# Nanobody mutations against a non-specific lipid-transfer protein

The target is a non-specific lipid-transfer protein from Juglandaceae: MERKTNLMAFGLMMMLLILSATTARADLCQDALKSLMPCFAFLTGFSPPPPNAGCCQGAQDVLNKATTSADRKALCVCFKNVIGQGGILPDRAEQLPELCNVKTPVPIRSDVDCDKL

The starting nanobody, numbered sequentially rather than by an antibody scheme: DVQLVESGGGLVQPGGSLRLSCVASGFYFIIFVMGWVRQAPGKGLEWVSDIDSDGSTYYADSVKGRFAISRDNAKNTLYLQMNRLKPEDTAVYYCARHSPRREKSHLETIDIAGQGTQVTVSS

Predicted structure:
Amino acid sequence: MERKTNLMAFGLMMMLLILSATTARADLCQDALKSLMPCFAFLTGFSPPPPNAGCCQGAQDVLNKATTSADRKALCVCFKNVIGQGGILPDRAEQLPELCNVKTPVPIRSDVDCDKL
Amino acid sequence: DVQLVESGGGLVQPGGSLRLSCVASGFYFIIFVMGWVRQAPGKGLEWVSDIDSDGSTYYADSVKGRFAISRDNAKNTLYLQMNRLKPEDTAVYYCARHSPRREKSHLETIDIAGQGTQVTVSS
């Protein structure tokens, strides 16, 4: 049953690809949050504008690592989930790219459809 | 589910030490200001200490110099080292997560707290 064997192999490969993408998303999000750590005093409202130089460098570092469409979608989901938890101020999150002079293709809002990037 | 689980309380003599731990789950621990509050028998909540994401620490005057707050972001764990304990430190200690914009009252920004761990300082 050559077709049945090929379908099972294809299904297993698709499962492995999905698992690999999920793992990469988790690693990328954790790395992004670590790089953005200097931003959280600004993002949480505990310090006034503007964000400090360490924050702005961290933001640029995150974007330099997001080289593929899959990376950008993973960061979109990451930031959407972070904002949705209510730990940071949404308006400060939206202002951060402009305040740091960072061009980002990844929206920083809780209402984004990350699949449409 | 968001959870904060405190441990490390107990009975200790005056002048003794305890280390409280709080394991967090269900949220991105690294982005939140975390802290400790306490409630002595028959009294209201009292703010004890906060620590922000970058490790900056803040203490109530009543505990400054005796208590040390810390966090391990890799383990999603908050700590409170309590030294030179006094009978007036007797309370239930709660691990707390803060919502944003805590520019005013340390108690008013608490959005989630654990179930608490009892600390009793008695001779």
């Amino acid at each position: 049953m050559e077709r049945k064997t090929n379908l099972m192999a294809f299904g297993l490969m698709m499962m492995l690809l999905i698992l690999s993408a999920t793992t990469a998303r988790a690693d990328l999000c954790q790395d992004a949050l670590k790089s953005l750590m200097p931003c959280f005093a600004f993002l949480t409202g505990f310090s006034p504008p503007p964000p400090n130089a360490g924050c702005c460098q961290g933001a640029q570092d995150v974007l330099n690592k997001a080289t593929t469409s899959a990376d950008r979608k993973a960061l979109c989901v990451c930031f959407k989930n972070v904002i949705g938890q209510g730990g940071i101020l949404p308006d400060r999150a939206e202002q951060l790219p402009e305040l740091c002079n960072v061009k980002t293709p990844v929206p920083i809002r809780s209402d984004v459809d990350c699949d449409k990037l | 589910d968001v959870q904060l689980v405190e441990s490390g309380g107990g009975l200790v003599q005056p002048g003794g030490s305890l280390r409280l731990s709080c394991v967090a789950s269900g949220f991105y621990f690294i982005i939140f200001v975390m802290g400790w509050v306490r409630q002595a028998p028959g009294k209201g909540l009292e703010w004890v200490s906060d620590i922000d994401s970058d490790g900056s620490t803040y203490y109530a005057d009543s505990v400054k110099g005796r208590f040390a707050i810390s966090r391990d972001n890799a383990k999603n764990t908050l700590y409170l080292q309590m030294n030179r304990l006094k009978p007036e430190d007797t309370a239930v200690y709660y691990c707390a997560r803060h919502s944003p914009r805590r520019e005013k009252s340390h108690l008013e920004t608490i959005d989630i707290a654990g179930q608490g761990t009892q600390v009793t300082v008695s001779s």

All structures and effects on binding described here come from computation, not from experiment.

1. The first design carries I31V and ranks far better than the start. Binder Ile31 rests against target Phe40 and Val82, and Val31 keeps both while adding Leu33. Valine is one carbon smaller but still branched and nonpolar, so it probably settles more easily among these hydrophobic helix residues. This design becomes the reference, the best so far, on which further mutations are made.

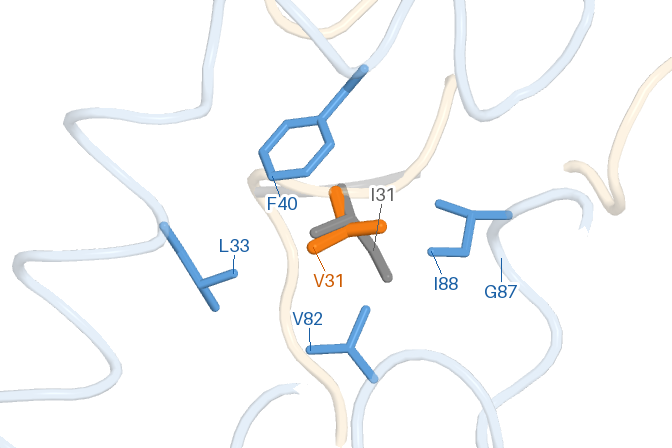
I31V beside target Leu33, Phe40 and Val82, with the old side chain in gray, the new one in orange and target residues in blue. Here and below, any dashes link polar atoms that lie close in one sampled model; the text counts only contacts that most of the models share.

2. With S99Y, predicted affinity decreases. Binder Ser99 only grazes target Phe46 and Gly86, and the much larger tyrosine finds no lasting contact with the target. The ring may be hard to accommodate in the binder's loop, although the contacts alone do not explain the loss. Ser99 stays.

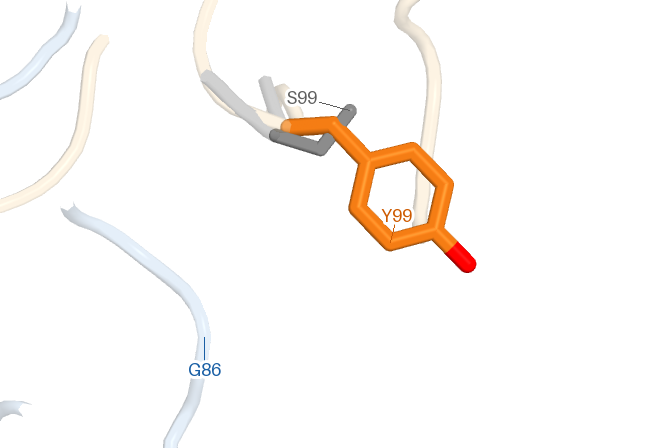
S99Y near target Gly86.

3. P100E brings a large predicted loss. Binder Pro100 lies against target Thr44 and the loop from Gly86 to Leu89, whereas the glutamate design cannot be placed on the target reliably. A likely reason is that this uncharged patch offers little to compensate for burying a carboxylate. The reference is unchanged.

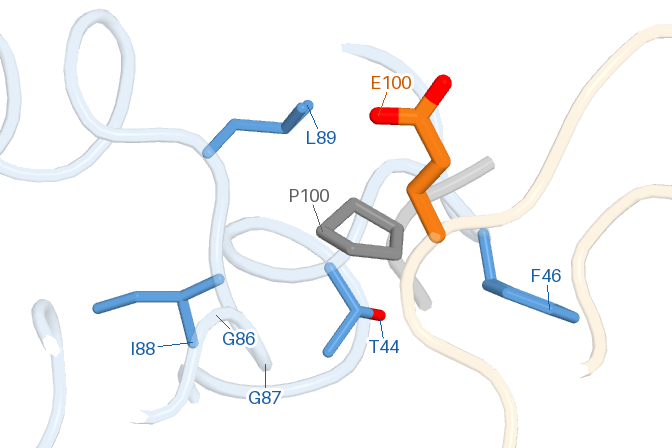
P100E laid onto the reference pose, with target Thr44, Phe46 and Gly86 to Leu89.

4. S56T and P100A together rank better. Binder position 56 has no stable target contact as either serine or threonine. Ala100 gives up proline's packing against target Thr44, Gly86 and Gly87, keeps Ile88 and Leu89, and forms a backbone-to-backbone hydrogen bond with Gly86. Unlike proline, alanine has a backbone NH to donate, which could explain the gain, but neither mutation is tested alone. Both enter the reference.

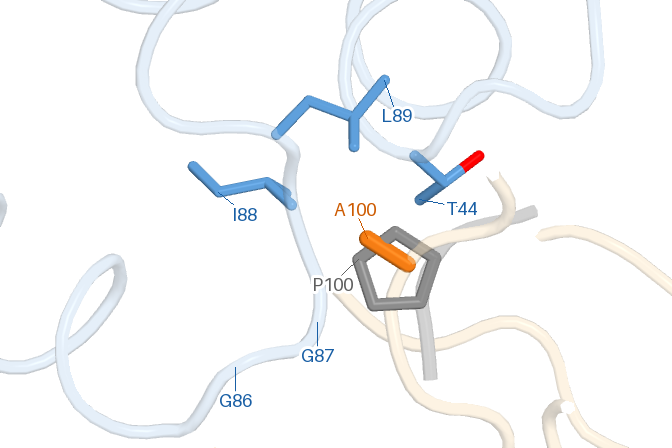
P100A with target Thr44, Gly86, Gly87, Ile88 and Leu89.

5. Predicted affinity is lower for R101I. Both arginine and isoleucine pack against target Phe46 and make a main-chain hydrogen bond with target Thr44. The contacts therefore leave the difference unexplained, and the binder keeps Arg101.

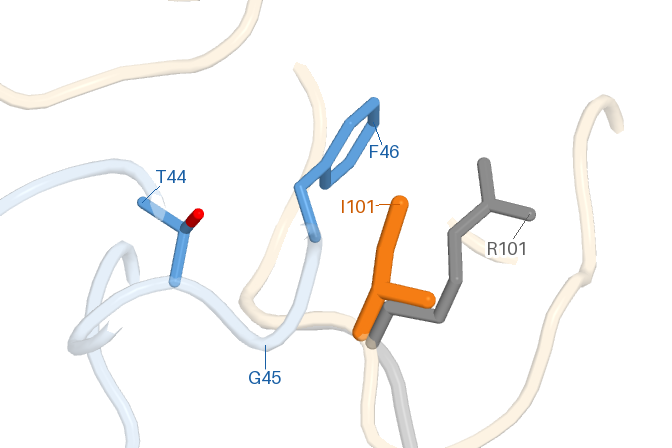
R101I beside target Thr44, Gly45 and Phe46.

6. The V33W design ranks worse. Tryptophan touches the same target residues as binder Val33, Thr44 and Phe46, while binder Ile30 loses its contact with target Phe40. The bulky ring seems to disturb packing elsewhere without gaining a new partner. Val33 is retained.

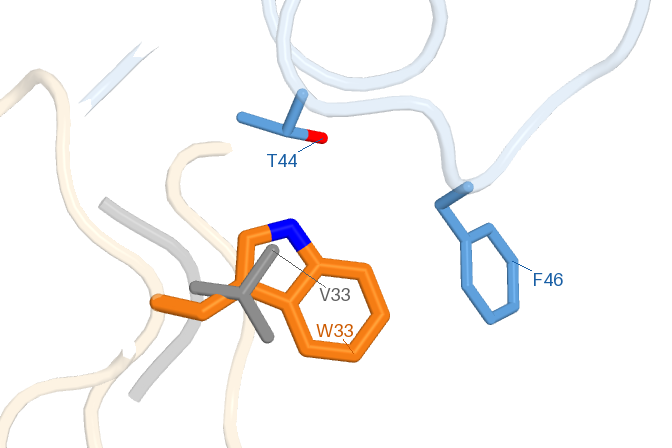
V33W against target Thr44 and Phe46.

7. V31I, which restores the starting residue, causes a large predicted loss. Isoleucine reaches target Leu33, Phe40 and Val82 just as valine does, but neighboring binder Phe32 no longer touches target Gly86. This suggests that the site is too snug for the extra carbon, in line with the first design. Val31 remains.

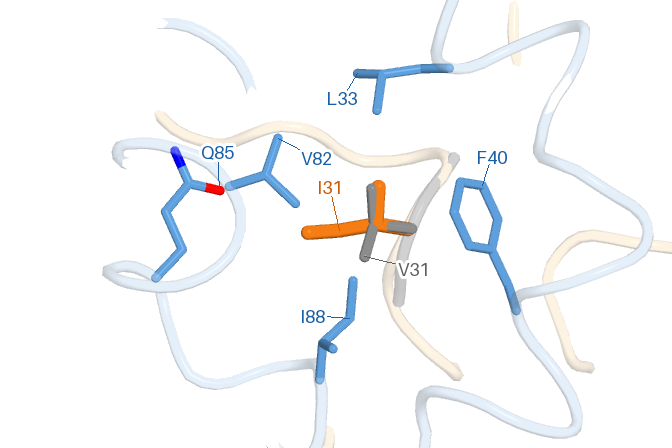
V31I among target Leu33, Phe40, Val82, Gln85 and Ile88.

8. Y28T lowers predicted affinity. Binder Tyr28 spreads across target Cys29, Leu33, Asn81, Val82 and Gln85, and its backbone hydrogen-bonds to Gln85. Threonine keeps that bond and adds another to Gln85, but packs only against Val82. The added hydrogen bond apparently cannot replace the ring's broad coverage, so the reference keeps Tyr28.

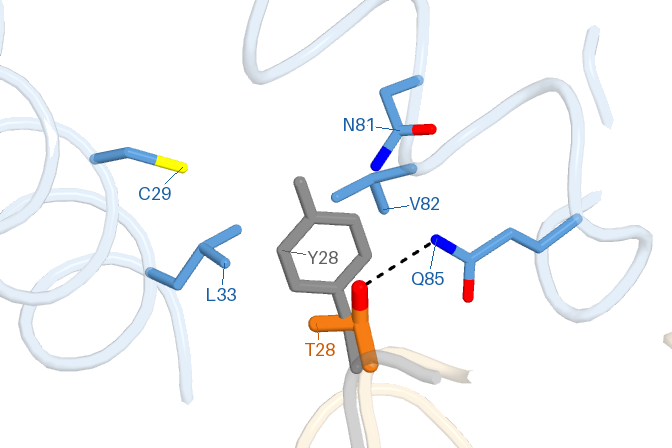
Y28T with target Cys29, Leu33, Asn81, Val82 and Gln85.

9. With S53L, the design ranks far worse. Leucine keeps serine's contact with target Phe40 and extends to Thr44. At the same time, binder Ile30 loses Phe40 and binder Val33 loses Thr44. The larger side chain probably crowds its own neighbors off the very residues it touches. Ser53 stays in place.

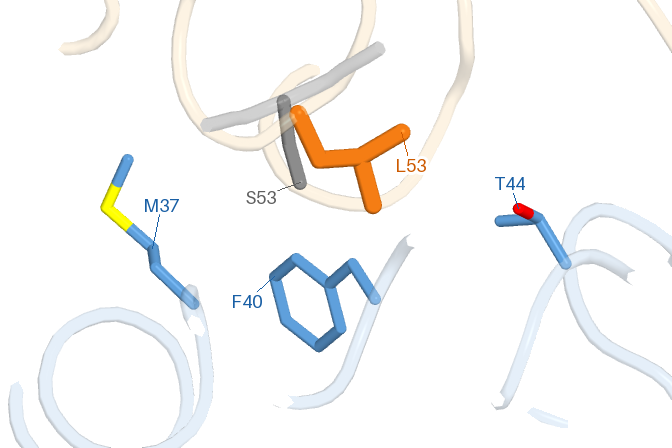
S53L near target Met37, Phe40 and Thr44.

10. Combining Y28S with I30V makes predicted affinity decrease sharply. In the reference, binder Tyr28 spans the target surface around Leu33 and Val82, while binder Ile30 lies along target Leu33, Lys34, Met37 and Phe40. With both shortened, no dependable binding arrangement emerges. Lost nonpolar packing is a plausible cause, though the share of each mutation is unknown. Neither is kept.

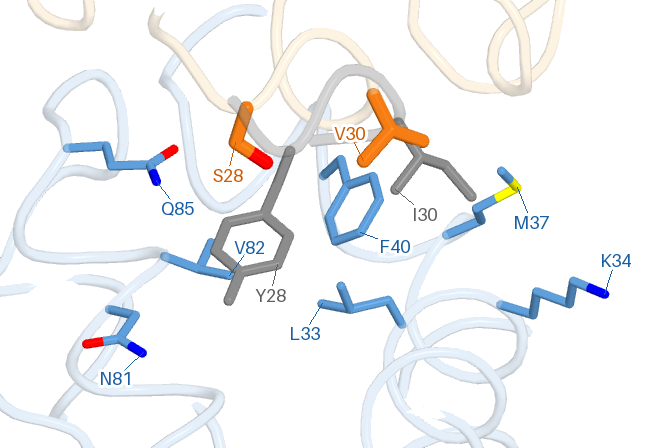
Y28S and I30V with target Leu33, Lys34, Met37, Phe40, Asn81, Val82 and Gln85.

11. D52L gives a predicted gain. Binder Asp52 merely brushes target Ala41, whereas leucine packs against both Ala41 and Phe46. A methyl group and an aromatic ring offer little to a negative charge, so a hydrophobic side chain is probably the better match. This design becomes the reference.

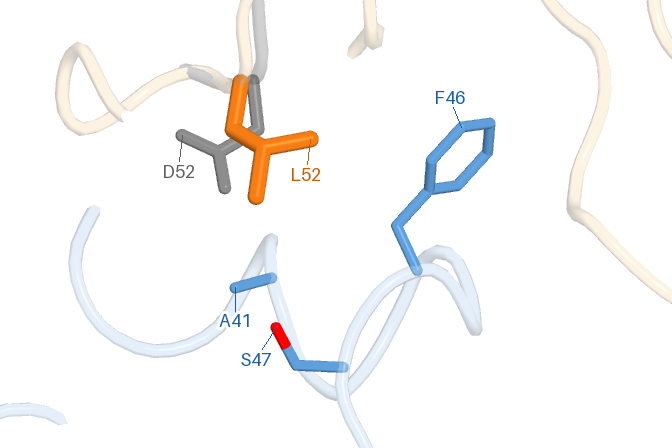
D52L beside target Ala41, Phe46 and Ser47.

12. Y28R ranks worse than the new reference. Arginine preserves the backbone hydrogen bond to target Gln85 and the contacts with Cys29, Leu33 and Val82, but loses tyrosine's packing against Asn81 and Gln85. As with threonine, the replacement covers less of the target, which suggests that a broad ring suits this spot better than a flexible, charged chain. Tyr28 is retained.

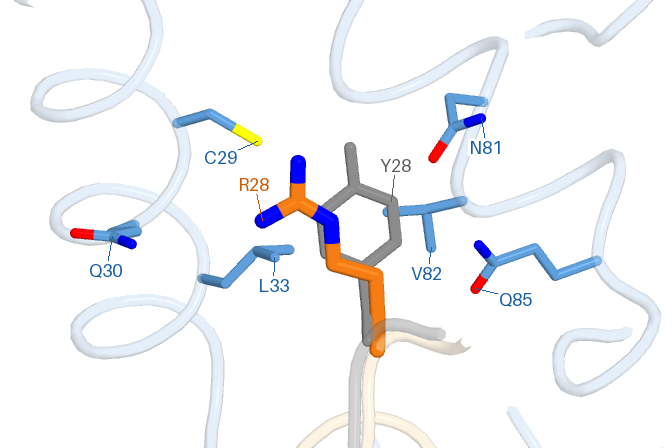
Y28R with target Cys29, Leu33, Asn81, Val82 and Gln85.

13. Predicted affinity is far lower for I30Q paired with A100T. Binder Gln30 holds only target Met37, giving up Leu33, Lys34 and Phe40. Binder Thr100 touches target Thr44 and Leu89 but lacks alanine's Ile88 contact and Gly86 hydrogen bond. Elsewhere, binder Tyr28 loses target Cys29 and Asn81, binder Val31 loses target Leu33, and binder Asp54 picks up target Met37 and Pro38. The nanobody appears to shift as a whole, and either mutation or both could be responsible. Both are dropped.

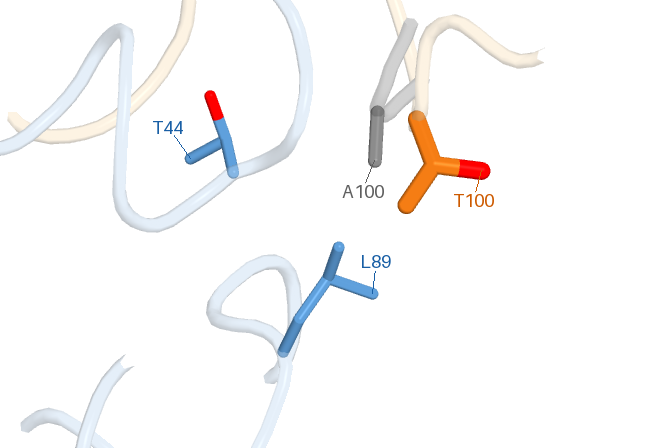
A100T near target Thr44 and Leu89, with the reference binder laid onto the new pose.

14. D54I with R101Y produces a predicted loss. Binder Asp54 lightly touches target Met37 and Ala41, and isoleucine packs against Met37. Binder Tyr101 keeps the main-chain bond to target Thr44 and the Phe46 contact, and adds Gly45. However, binder His98 loses target Phe46, and binder Arg102 comes close to target Arg92. Lost packing and repulsion between these positive charges may outweigh the new contacts, but the two mutations cannot be judged separately. The reference stands.

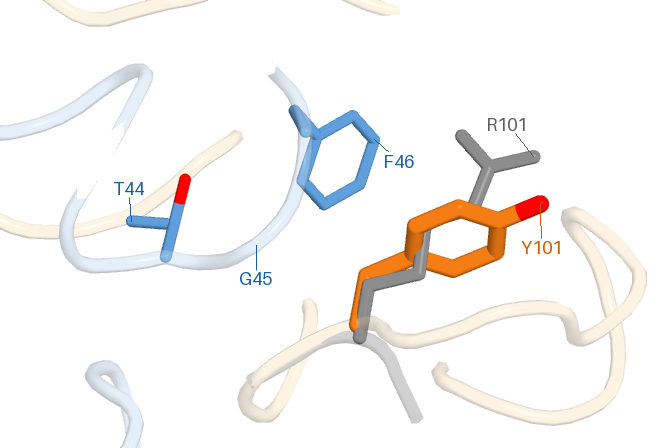
R101Y beside target Thr44, Gly45 and Phe46.

15. Predicted affinity decreases with L52H. Histidine keeps leucine's contact with target Phe46 but not with Ala41. Binder Val33 also loses target Thr44, and binder His98 loses Phe46, while binder Arg97 gains a hydrogen bond to the backbone of target Gln85. Like aspartate, the more polar histidine seems to suit this patch less well than leucine, which stays.

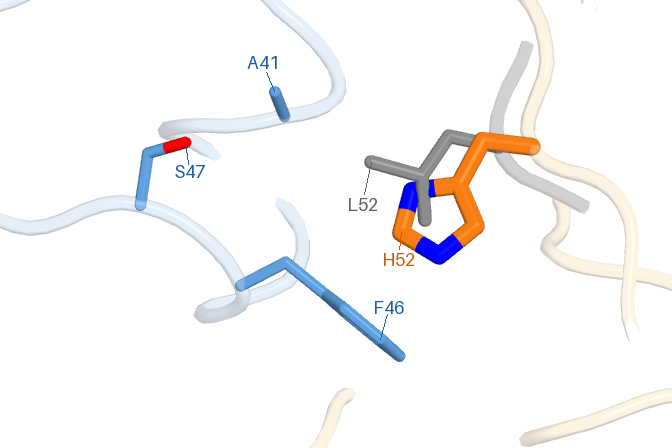
L52H beside target Ala41, Phe46 and Ser47.

16. V31I, now in a binder carrying Leu52, ranks worse. Both valine and isoleucine contact target Leu33, Phe40 and Val82, so the contacts do not reveal the cause. The result agrees with the earlier comparisons at this position and is consistent with a tight fit. Val31 is kept.

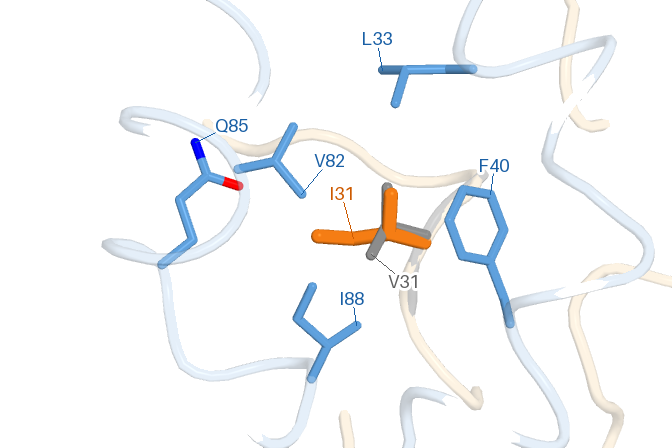
V31I among target Leu33, Phe40, Val82, Gln85 and Ile88.

The best design overall is design 11, which carries I31V, D52L, S56T and P100A. It ranks far better than the start, and its interface is predicted with confidence.

Its sequence is: DVQLVESGGGLVQPGGSLRLSCVASGFYFIVFVMGWVRQAPGKGLEWVSDILSDGTTYYADSVKGRFAISRDNAKNTLYLQMNRLKPEDTAVYYCARHSARREKSHLETIDIAGQGTQVTVSS

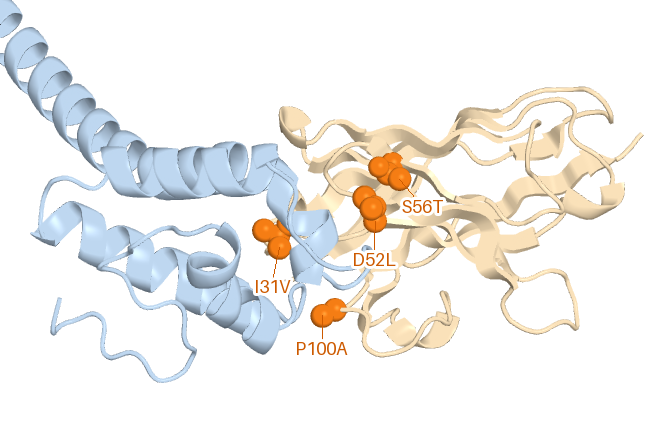
The whole final complex, with the target in pale blue, the binder in pale orange and the side chains that differ from the start as orange spheres.

Against this target, the predictions favor closely fitted, mostly nonpolar side chains supported by backbone hydrogen bonds. On the target's helices, they favor a broad ring at binder position 28, where tyrosine reaches from target Cys29 and Leu33 to Asn81, Val82 and Gln85. Binder Ile30 supplies hydrophobic packing along target Leu33, Lys34, Met37 and Phe40, although it is only mutated alongside other positions. At binder position 31, valine consistently ranks above isoleucine, and the adjacent Phe32 covers target Gln85 to Gly87.

Around target Phe40, Ala41, Thr44 and Phe46, the predictions favor a nonpolar leucine at binder position 52, a compact valine at 33 and a small serine at 53. Binder His98 and Arg101 also rest on Phe46, and Arg101 bonds to the target's Thr44 backbone. At binder position 100, a small residue with a free backbone NH appears suitable: alanine, introduced together with Thr56, bonds to target Gly86 and meets Ile88 and Leu89, with binder Arg102 also touching Leu89.

The predictions disfavor extra bulk at binder positions 31, 33, 53 and 99, glutamate at 100, aspartate or histidine at 52, isoleucine at 101 and removal of the ring at 28. They favor a new contact when it leaves the neighboring packing intact.